# Editing a nanobody against a response regulatory domain

The target is a response regulatory domain-containing protein from Pseudomonadota.

Target sequence: MPIPAFLVEDSAVIRKNLIPTLAELAGVSVIAFAEGQADALEWLRSHDGQWQLVIVDLFLKEGSGLGIIAECKQKRPLAPVVVLTNYATADMRRRCLELGADAFFDKSSQLEEFFSYCEQHFVN

Starting nanobody, numbered sequentially along its chain: DVQLVESGGGSVQAGGSLRLSCAASGKGLSLHSYGWFRQAPGKEREGVAAGVAGTGSTYYADSVKGRFTVSLDNAENTVYLQMNSLKPEDTALYYCAAKDVPIYYSGGFVAKLYWGQGTQVTVSS

The two are predicted to dock like this:
């Protein structure tokens, strides 16, 4: 069965490519998405128990992916929260890890690793 | 590689207490997040309690809030579950789960999830 995932990504172009690829290559079904922190947190709070994976970009037009990681991990410390971002600095990696993120991938150079992680980590 | 070994299970009368331990072993081990799950016969596995080492945040299932306490001893890489005021409904196989310090690579990291074999808790009325 596909893994139900929530995606936080503000680029429609990226979503149009990423969502089908997640389904085809990793068995991940994106059941909803948000473009900013406030909408993401509202969805996650009202759909607790319906998602098993969160994929979050750190750089958003509204808010920050860091706040989303913190909220997800406060509620479900062992649920997979995966960062996929173009803002892959050493400082951001360290902050994400401290907040409890489970994986961190550079969108521009580590997409193959990201898809492989999504497939293997959630052996359905 | 990381091994998780649970201990401290057993039989106890309702109202009693037990302390479960989960010893994690492996080279360079530092636990990133941790928790306890349980599964009773004929039921789905459910999360009981969990924590994030970096923030100190903890989670408890509604059915155990106020009775159970999860904790991590970083120096000993050991996760504990203190179970007080036990009820027959707490009878289950209890599993430890934990994530190690991530494997760092250029531009990213991955934290692996490990599971223990489980320890039985039986609460009689």
């Amino acid at each position: 069965m596909p893994i139900p995932a929530f995606l936080v990504e503000d680029s429609a172009v990226i979503r149009k490519n990423l969502i089908p690829t997640l389904a085809e290559l990793a068995g991940v079904s994106v059941i909803a998405f948000a473009e900013g922190q406030a909408d993401a947190l509202e969805w996650l709070r009202s759909h607790d128990g319906q998602w098993q994976l969160v994929i979050v970009d750190l750089f958003l037009k509204e808010g920050s992916g860091l706040g989303i990681i913190a909220e997800c991990k406060q509620k479900r410390p062992l649920a997979p929260v995966v960062v996929l971002t173009n803002y892959a600095t050493a400082d951001m990696r360290r902050r994400c890890l401290e907040l409890g993120a489970d994986a961190f991938f550079d969108k521009s150079s580590q997409l193959e690793e990201f898809f492989s992680y999504c497939e293997q980590h959630f052996v359905n | 590689d990381v091994q998780l070994v649970e201990s401290g299970g057993g039989s106890v009368q309702a109202g009693g207490s037990l302390r479960l331990s989960c010893a994690a072993s492996g080279k360079g081990l530092s636990l990133h997040s941790y928790g306890w799950f349980r599964q009773a016969p004929g039921k789905e596995r459910e999360g009981v309690a969990a924590g994030v080492a970096g923030t100190g945040s903890t989670y408890y299932a509604d059915s155990v809030k106020g009775r159970f306490t999860v904790s991590l001893d970083n120096a000993e890489n050991t996760v504990y579950l203190q179970m007080n005021s036990l009820k027959p409904e707490d009878t289950a196989l209890y599993y430890c789960a934990a994530k190690d310090v991530p494997i760092y690579y250029s531009g990213g990291f991955v934290a692996k999830l490990y599971w223990g074999q489980g320890t039985q808790v039986t609460v009689s009325s």

Every structure here is a prediction, and every verdict on binding is drawn from those structures without any measurement.

## CDR3 and the target's strand

Problem: Binder Phe109, in CDR3, lies against target Arg93, Leu97 and the stretch from Ala101 to Phe104, and forms a backbone hydrogen bond with Phe104. How does Phe109 to Leu compare with the incumbent, the best design so far?

Solution: The mutant is a far poorer predicted binder, with no reliable placement on the target. Leucine is also hydrophobic, so the site probably needs the size or flat shape of the ring.

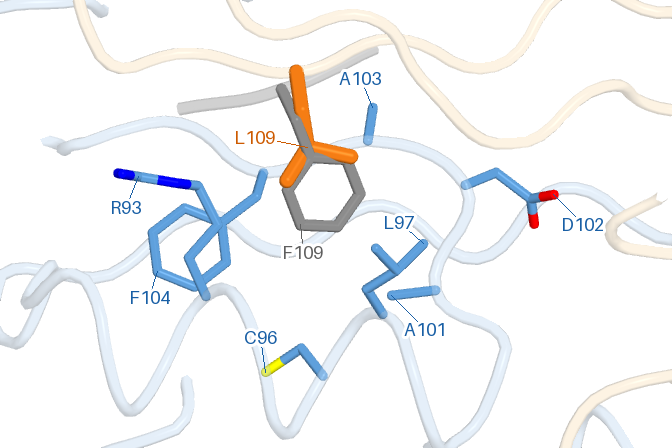
Phe109 to Leu, with the old side chain gray, the new one orange and target residues, including Arg93, Leu97 and Phe104, blue. Dashes in these pictures mark polar contacts in a single prediction; only those that persist from model to model count as bonds in the text.

Problem: Binder Gly51 in CDR2 grazes target Pro77. In CDR3, Tyr105 rests on target Phe105, and Gly107 brushes target Arg93, Phe104 and Gln110. What follows from combining Gly51 to Ile, Tyr105 to Phe and Gly107 to Leu?

Solution: The result is a much poorer predicted binder whose position is uncertain. Bulky replacements for glycine may crowd the interface or strain the loops, but no single edit can be blamed.

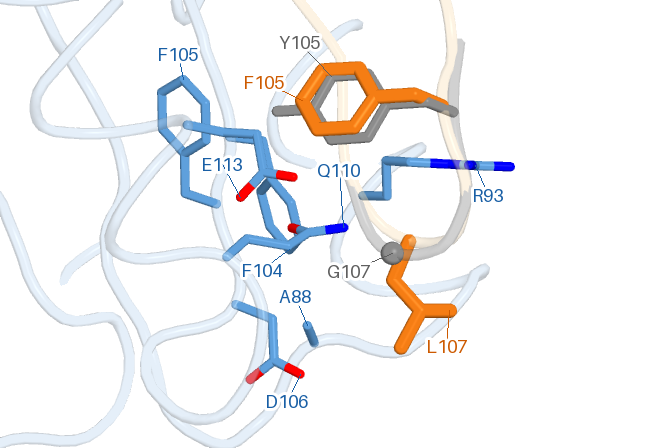
Tyr105 to Phe and Gly107 to Leu, with target Arg93, Phe104, Phe105 and Gln110.

## CDR1 and CDR2

Problem: Binder Ser30, in CDR1, has no consistent contact with the target. What does Ser30 to Arg do?

Solution: It gives a far better predicted binder, which becomes the incumbent. Arg30 makes no lasting contact either, but nearby binder His32 gains a hydrogen bond to the backbone of target Gly100. The benefit may be indirect, through the way CDR1 sits.

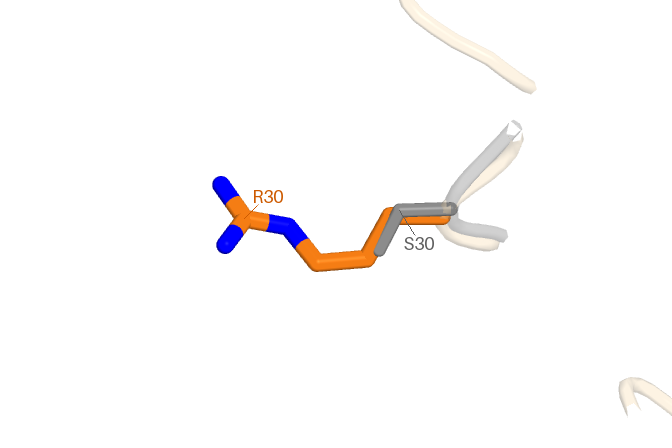
Ser30 to Arg, with no target residue near enough to draw.

Problem: Binder Ser57, in CDR2, sits against Gln74 on a target helix. How does Ser57 to Asn fare?

Solution: This mutant is a poorer predicted binder, so Ser57 stays. Asn57 loses steady contact with Gln74, although binder Tyr104 now meets target Arg93. The smaller serine probably fits better beside this helix.

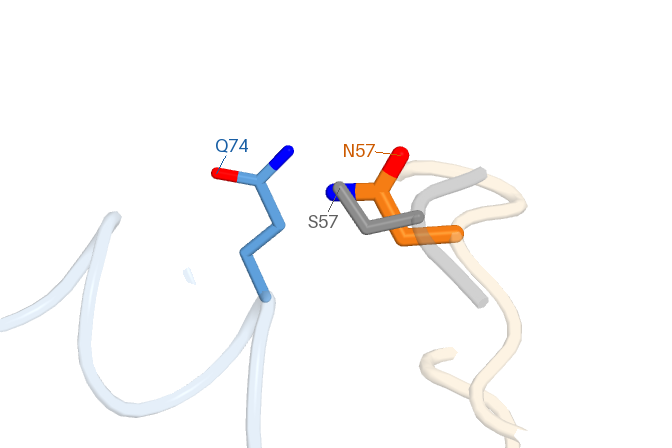
Ser57 to Asn beside target Gln74.

## The hydrophobic patches

Problem: Binder Ala50, in CDR2, contacts target Pro77 and Leu78. Tyr105 touches target Phe105 and Glu113, while Phe109 occupies its site by target Cys96, Leu97 and Phe104. What happens with Ala50 to Asn, Tyr105 to Leu and Phe109 to His?

Solution: Together they make a far poorer predicted binder, and no dependable complex emerges. Asparagine and histidine bring polar groups to largely nonpolar surfaces, a plausible cost, though the edits' effects cannot be separated.

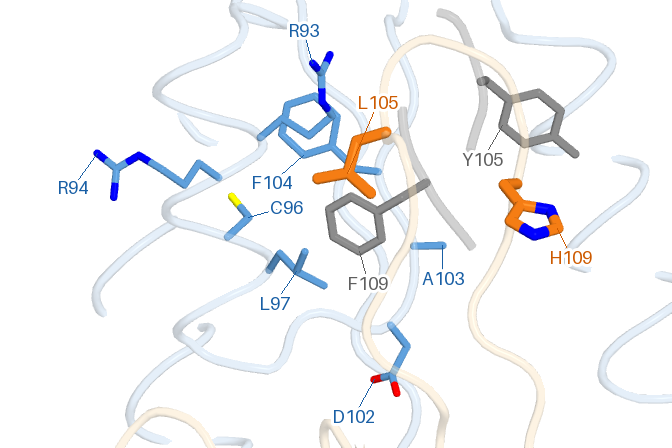
Phe109 to His and Tyr105 to Leu, overlaid on the incumbent's pose, with target Arg93, Leu97 and Phe104.

Problem: Binder Gly35, in CDR1, skims target Leu78. Phe109 holds the same site, and its neighbor Val110 lies on target Phe105 and Tyr117. What comes of Gly35 to Glu, Phe109 to Tyr and Val110 to Asn?

Solution: The incumbent stands, as this is a much poorer predicted binder with no trustworthy pose. Each edit adds charge or polarity beside hydrophobic target residues, which may be unfavorable. Tyrosine's own effect remains unknown.

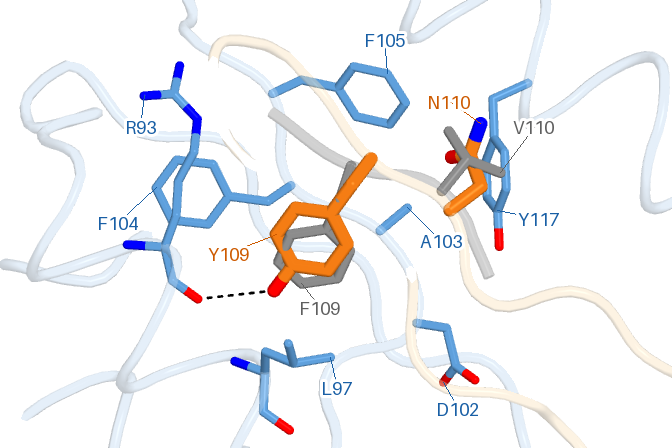
Phe109 to Tyr and Val110 to Asn, with target Leu97, Phe104, Phe105 and Tyr117.

Problem: Binder Tyr34 in CDR1 lightly touches target Leu78, Gly54 in CDR2 grazes target Glu98, and Val110 lies on target Phe105 and Tyr117. How do Tyr34 to Phe, Gly54 to Ser and Val110 to Arg fare together?

Solution: The mutant is a better predicted binder, and all three edits carry forward. Phe34 still only brushes Leu78. Ser54 settles against Glu98 and hydrogen-bonds to its backbone, while Arg110 keeps both aromatic contacts, presumably through its long hydrocarbon stem. Binder Ala111 gains a backbone hydrogen bond to target Tyr117, and Ser106 loses one to target Gln110. The new bonds may explain the gain, but the credit belongs to the set.

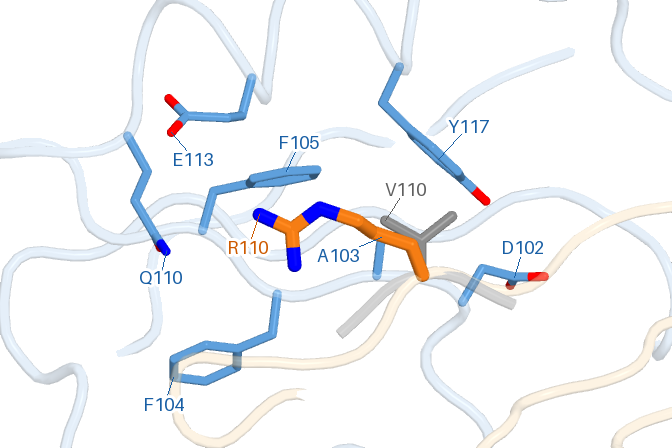
Val110 to Arg, with target Phe105, Glu113 and Tyr117.

Problem: Binder Thr55, in CDR2, contacts target Leu99. Gly107 brushes target Arg93, Phe104 and Gln110, and Arg110 lies on target Phe105 and Tyr117. What is the effect of Thr55 to Ser, Gly107 to Ser and Arg110 to Ile?

Solution: A poorer predicted binder results, and the edits are dropped. Ser55 leaves Leu99 and only grazes target Glu98, perhaps for want of threonine's methyl group. Ser107 gains a hydrogen bond to Gln110. Ile110 keeps the aromatic contacts, but binder Ala111 loses its bond to Tyr117. The losses seem to outweigh the gain, though no edit is tested alone.

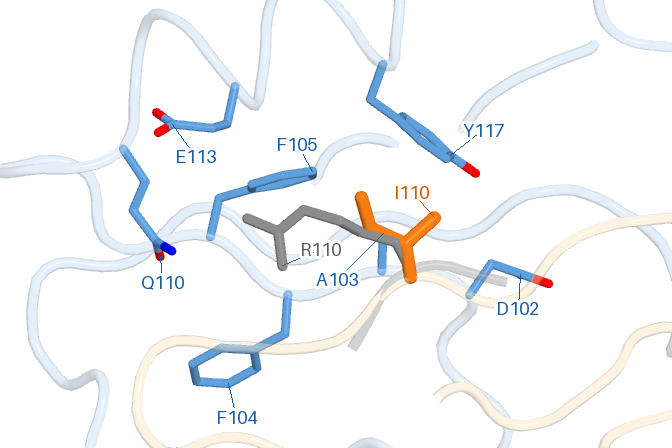
Arg110 to Ile, with target Phe105, Glu113 and Tyr117.

## Small residues at the contact surface

Problem: Binder Gly108, in CDR3, makes glancing contact with target Arg93 and Phe104. What does Gly108 to Lys do?

Solution: It yields a far poorer predicted binder that finds no convincing position. Lysine may be too large, may be repelled by Arg93, or may disfavor a backbone turn that glycine allows just before binder Phe109.

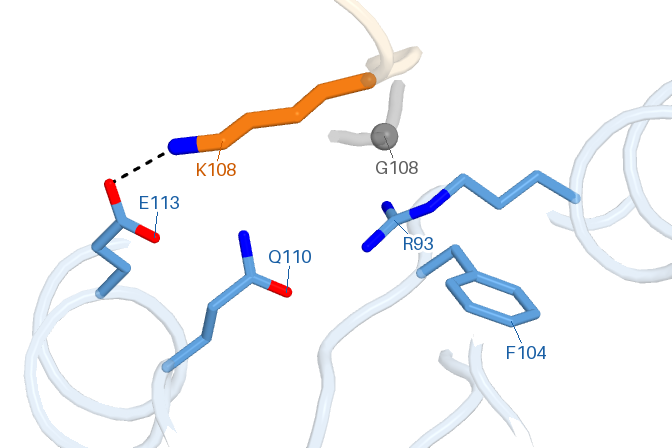
Gly108 to Lys, with target Arg93, Phe104, Gln110 and Glu113.

Problem: Binder Ser54 rests on target Glu98 and hydrogen-bonds to its backbone. How does Ser54 to Ile compare?

Solution: Isoleucine makes this a much poorer predicted binder, so serine remains. Ile54 hardly reaches Glu98, and the hydrogen bond is gone. Binder His32 also loses contact with target Asp102, as does Thr55 with target Leu99. A bulky side chain with no hydroxyl probably unsettles this edge of the interface.

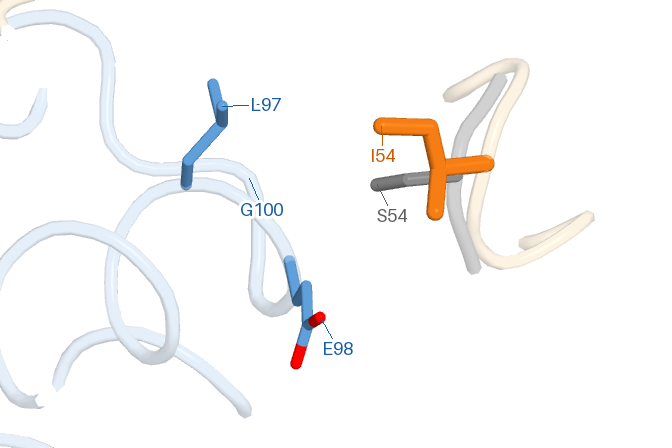
Ser54 to Ile, with target Leu97, Glu98 and Gly100.

Problem: Binder Ala50 contacts target Pro77 and Leu78, while Ala97, at the base of CDR3, has no regular target contact. Ala111 lies against target Asp102, and its backbone hydrogen-bonds to Asp102's backbone and to target Tyr117. What follows from Ala50 to Trp, Ala97 to Leu and Ala111 to Lys?

Solution: The mutant is a far poorer predicted binder, and its placement is unresolved. All three edits add bulk, so crowding at the interface or within the nanobody is plausible, but its source is unclear.

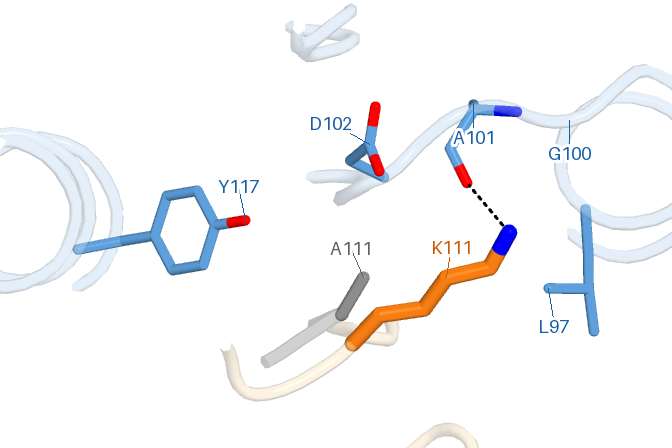
Ala111 to Lys, with target Leu97, Asp102 and Tyr117.

## Loops around the Arg93 helix

Problem: In the incumbent, binder Tyr104 of CDR3 has no stable target contact. What happens with Tyr104 to Asp?

Solution: A better predicted binder emerges and takes over as incumbent. Asp104 has no stable contact either, though binder Arg110 now also touches target Glu113. Replacing an exposed ring with a charged group may suit the loop, but the contacts do not clearly explain the gain.

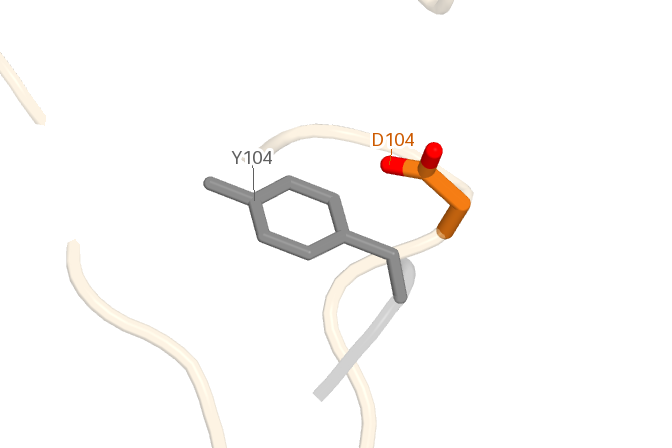
Tyr104 to Asp, with no target residue within drawing range.

Problem: Binder Ser54 still touches target Glu98, at the end of this helix, and bonds to its backbone. How does Ser54 to Leu fare?

Solution: This is a far poorer predicted binder, and Ser54 is kept. Leu54 lies against target Leu97 and Glu98 but makes no hydrogen bond. Together with the isoleucine result, this suggests that hydrophobic bulk is no substitute for a small residue able to bond to the backbone.

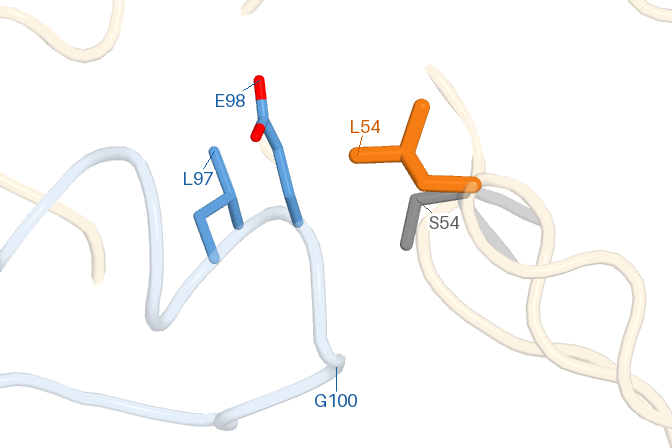
Ser54 to Leu, with target Leu97, Glu98 and Gly100.

Problem: Binder Asp100, in CDR3, makes no sustained contact with the target. What does Asp100 to Phe do?

Solution: The edit produces a better predicted binder, the new incumbent. Phe100 also stays clear of the target, but binder Tyr105 gains a backbone hydrogen bond to target Arg93 and contact with Arg94, and framework Phe37 reaches target Val123. The ring may help by reshaping CDR3.

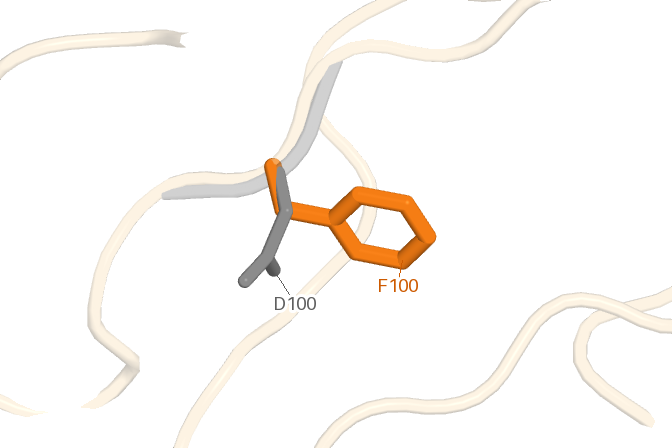
Asp100 to Phe, with no target residue close enough to show.

Problem: Binder Tyr105 now lies along target Arg93, Arg94 and Leu97, its backbone hydrogen-bonded to Arg93. What is the effect of Tyr105 to Glu?

Solution: The mutant is about as good a predicted binder as the incumbent, which keeps its place. Glu105 retains the backbone bond and the contacts with Arg94 and Leu97, and adds a salt bridge to Arg93. Binder Arg110 gains contact with target Ala103, but Phe109 loses its backbone bond to target Phe104. These changes may roughly cancel.

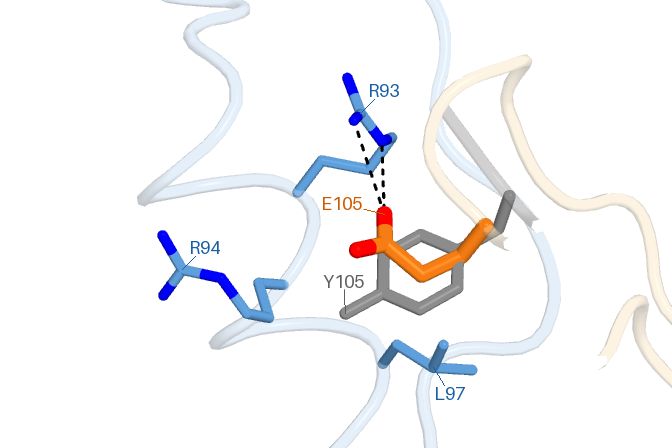
Tyr105 to Glu, with target Arg93, Arg94 and Leu97.

## The whole interface

The best design carries Ser30 to Arg, Tyr34 to Phe, Gly54 to Ser, Asp100 to Phe, Tyr104 to Asp and Val110 to Arg. It is a far better predicted binder than the starting nanobody, and its interface is modelled with confidence.

Final sequence: DVQLVESGGGSVQAGGSLRLSCAASGKGLRLHSFGWFRQAPGKEREGVAAGVASTGSTYYADSVKGRFTVSLDNAENTVYLQMNSLKPEDTALYYCAAKFVPIDYSGGFRAKLYWGQGTQVTVSS

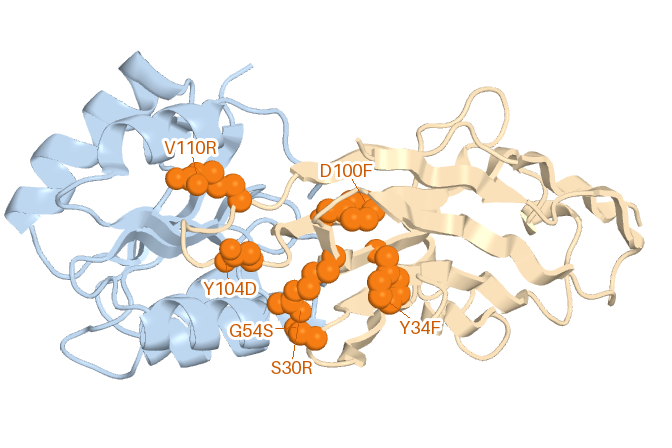
The final complex, with the target pale blue, the binder pale orange and side chains that differ from the start as orange spheres.

## What this target wants

The predictions favor a CDR3 anchored along the target's Asp102 to Phe105 stretch. Binder Phe109 fills the site by target Cys96, Leu97 and Phe104, and the backbones of Phe109 and Ala111 pair with the target's. Binder position 110 needs to cover target Phe105 and Tyr117, which arginine does, and position 105 accepts tyrosine or glutamate beside target Arg93. Binder Lys99 keeps a salt bridge to target Asp102, though it was never varied.

Around this core, the predictions favor small residues in CDR2: Ser54 bonding to the backbone of target Glu98, Ser57 against target Gln74 and, less certainly, Thr55 on target Leu99 and Ala50 on target Pro77 and Leu78. Binder Arg30, Phe100 and Asp104 are also favored, apparently for indirect effects, since none steadily touches the target.

The clearest things to avoid in these models are leucine at binder position 109, lysine at 108 and large hydrophobic side chains at 54. Enlarging the other glycines and alanines at the interface also looks risky, although that evidence comes only from combined edits.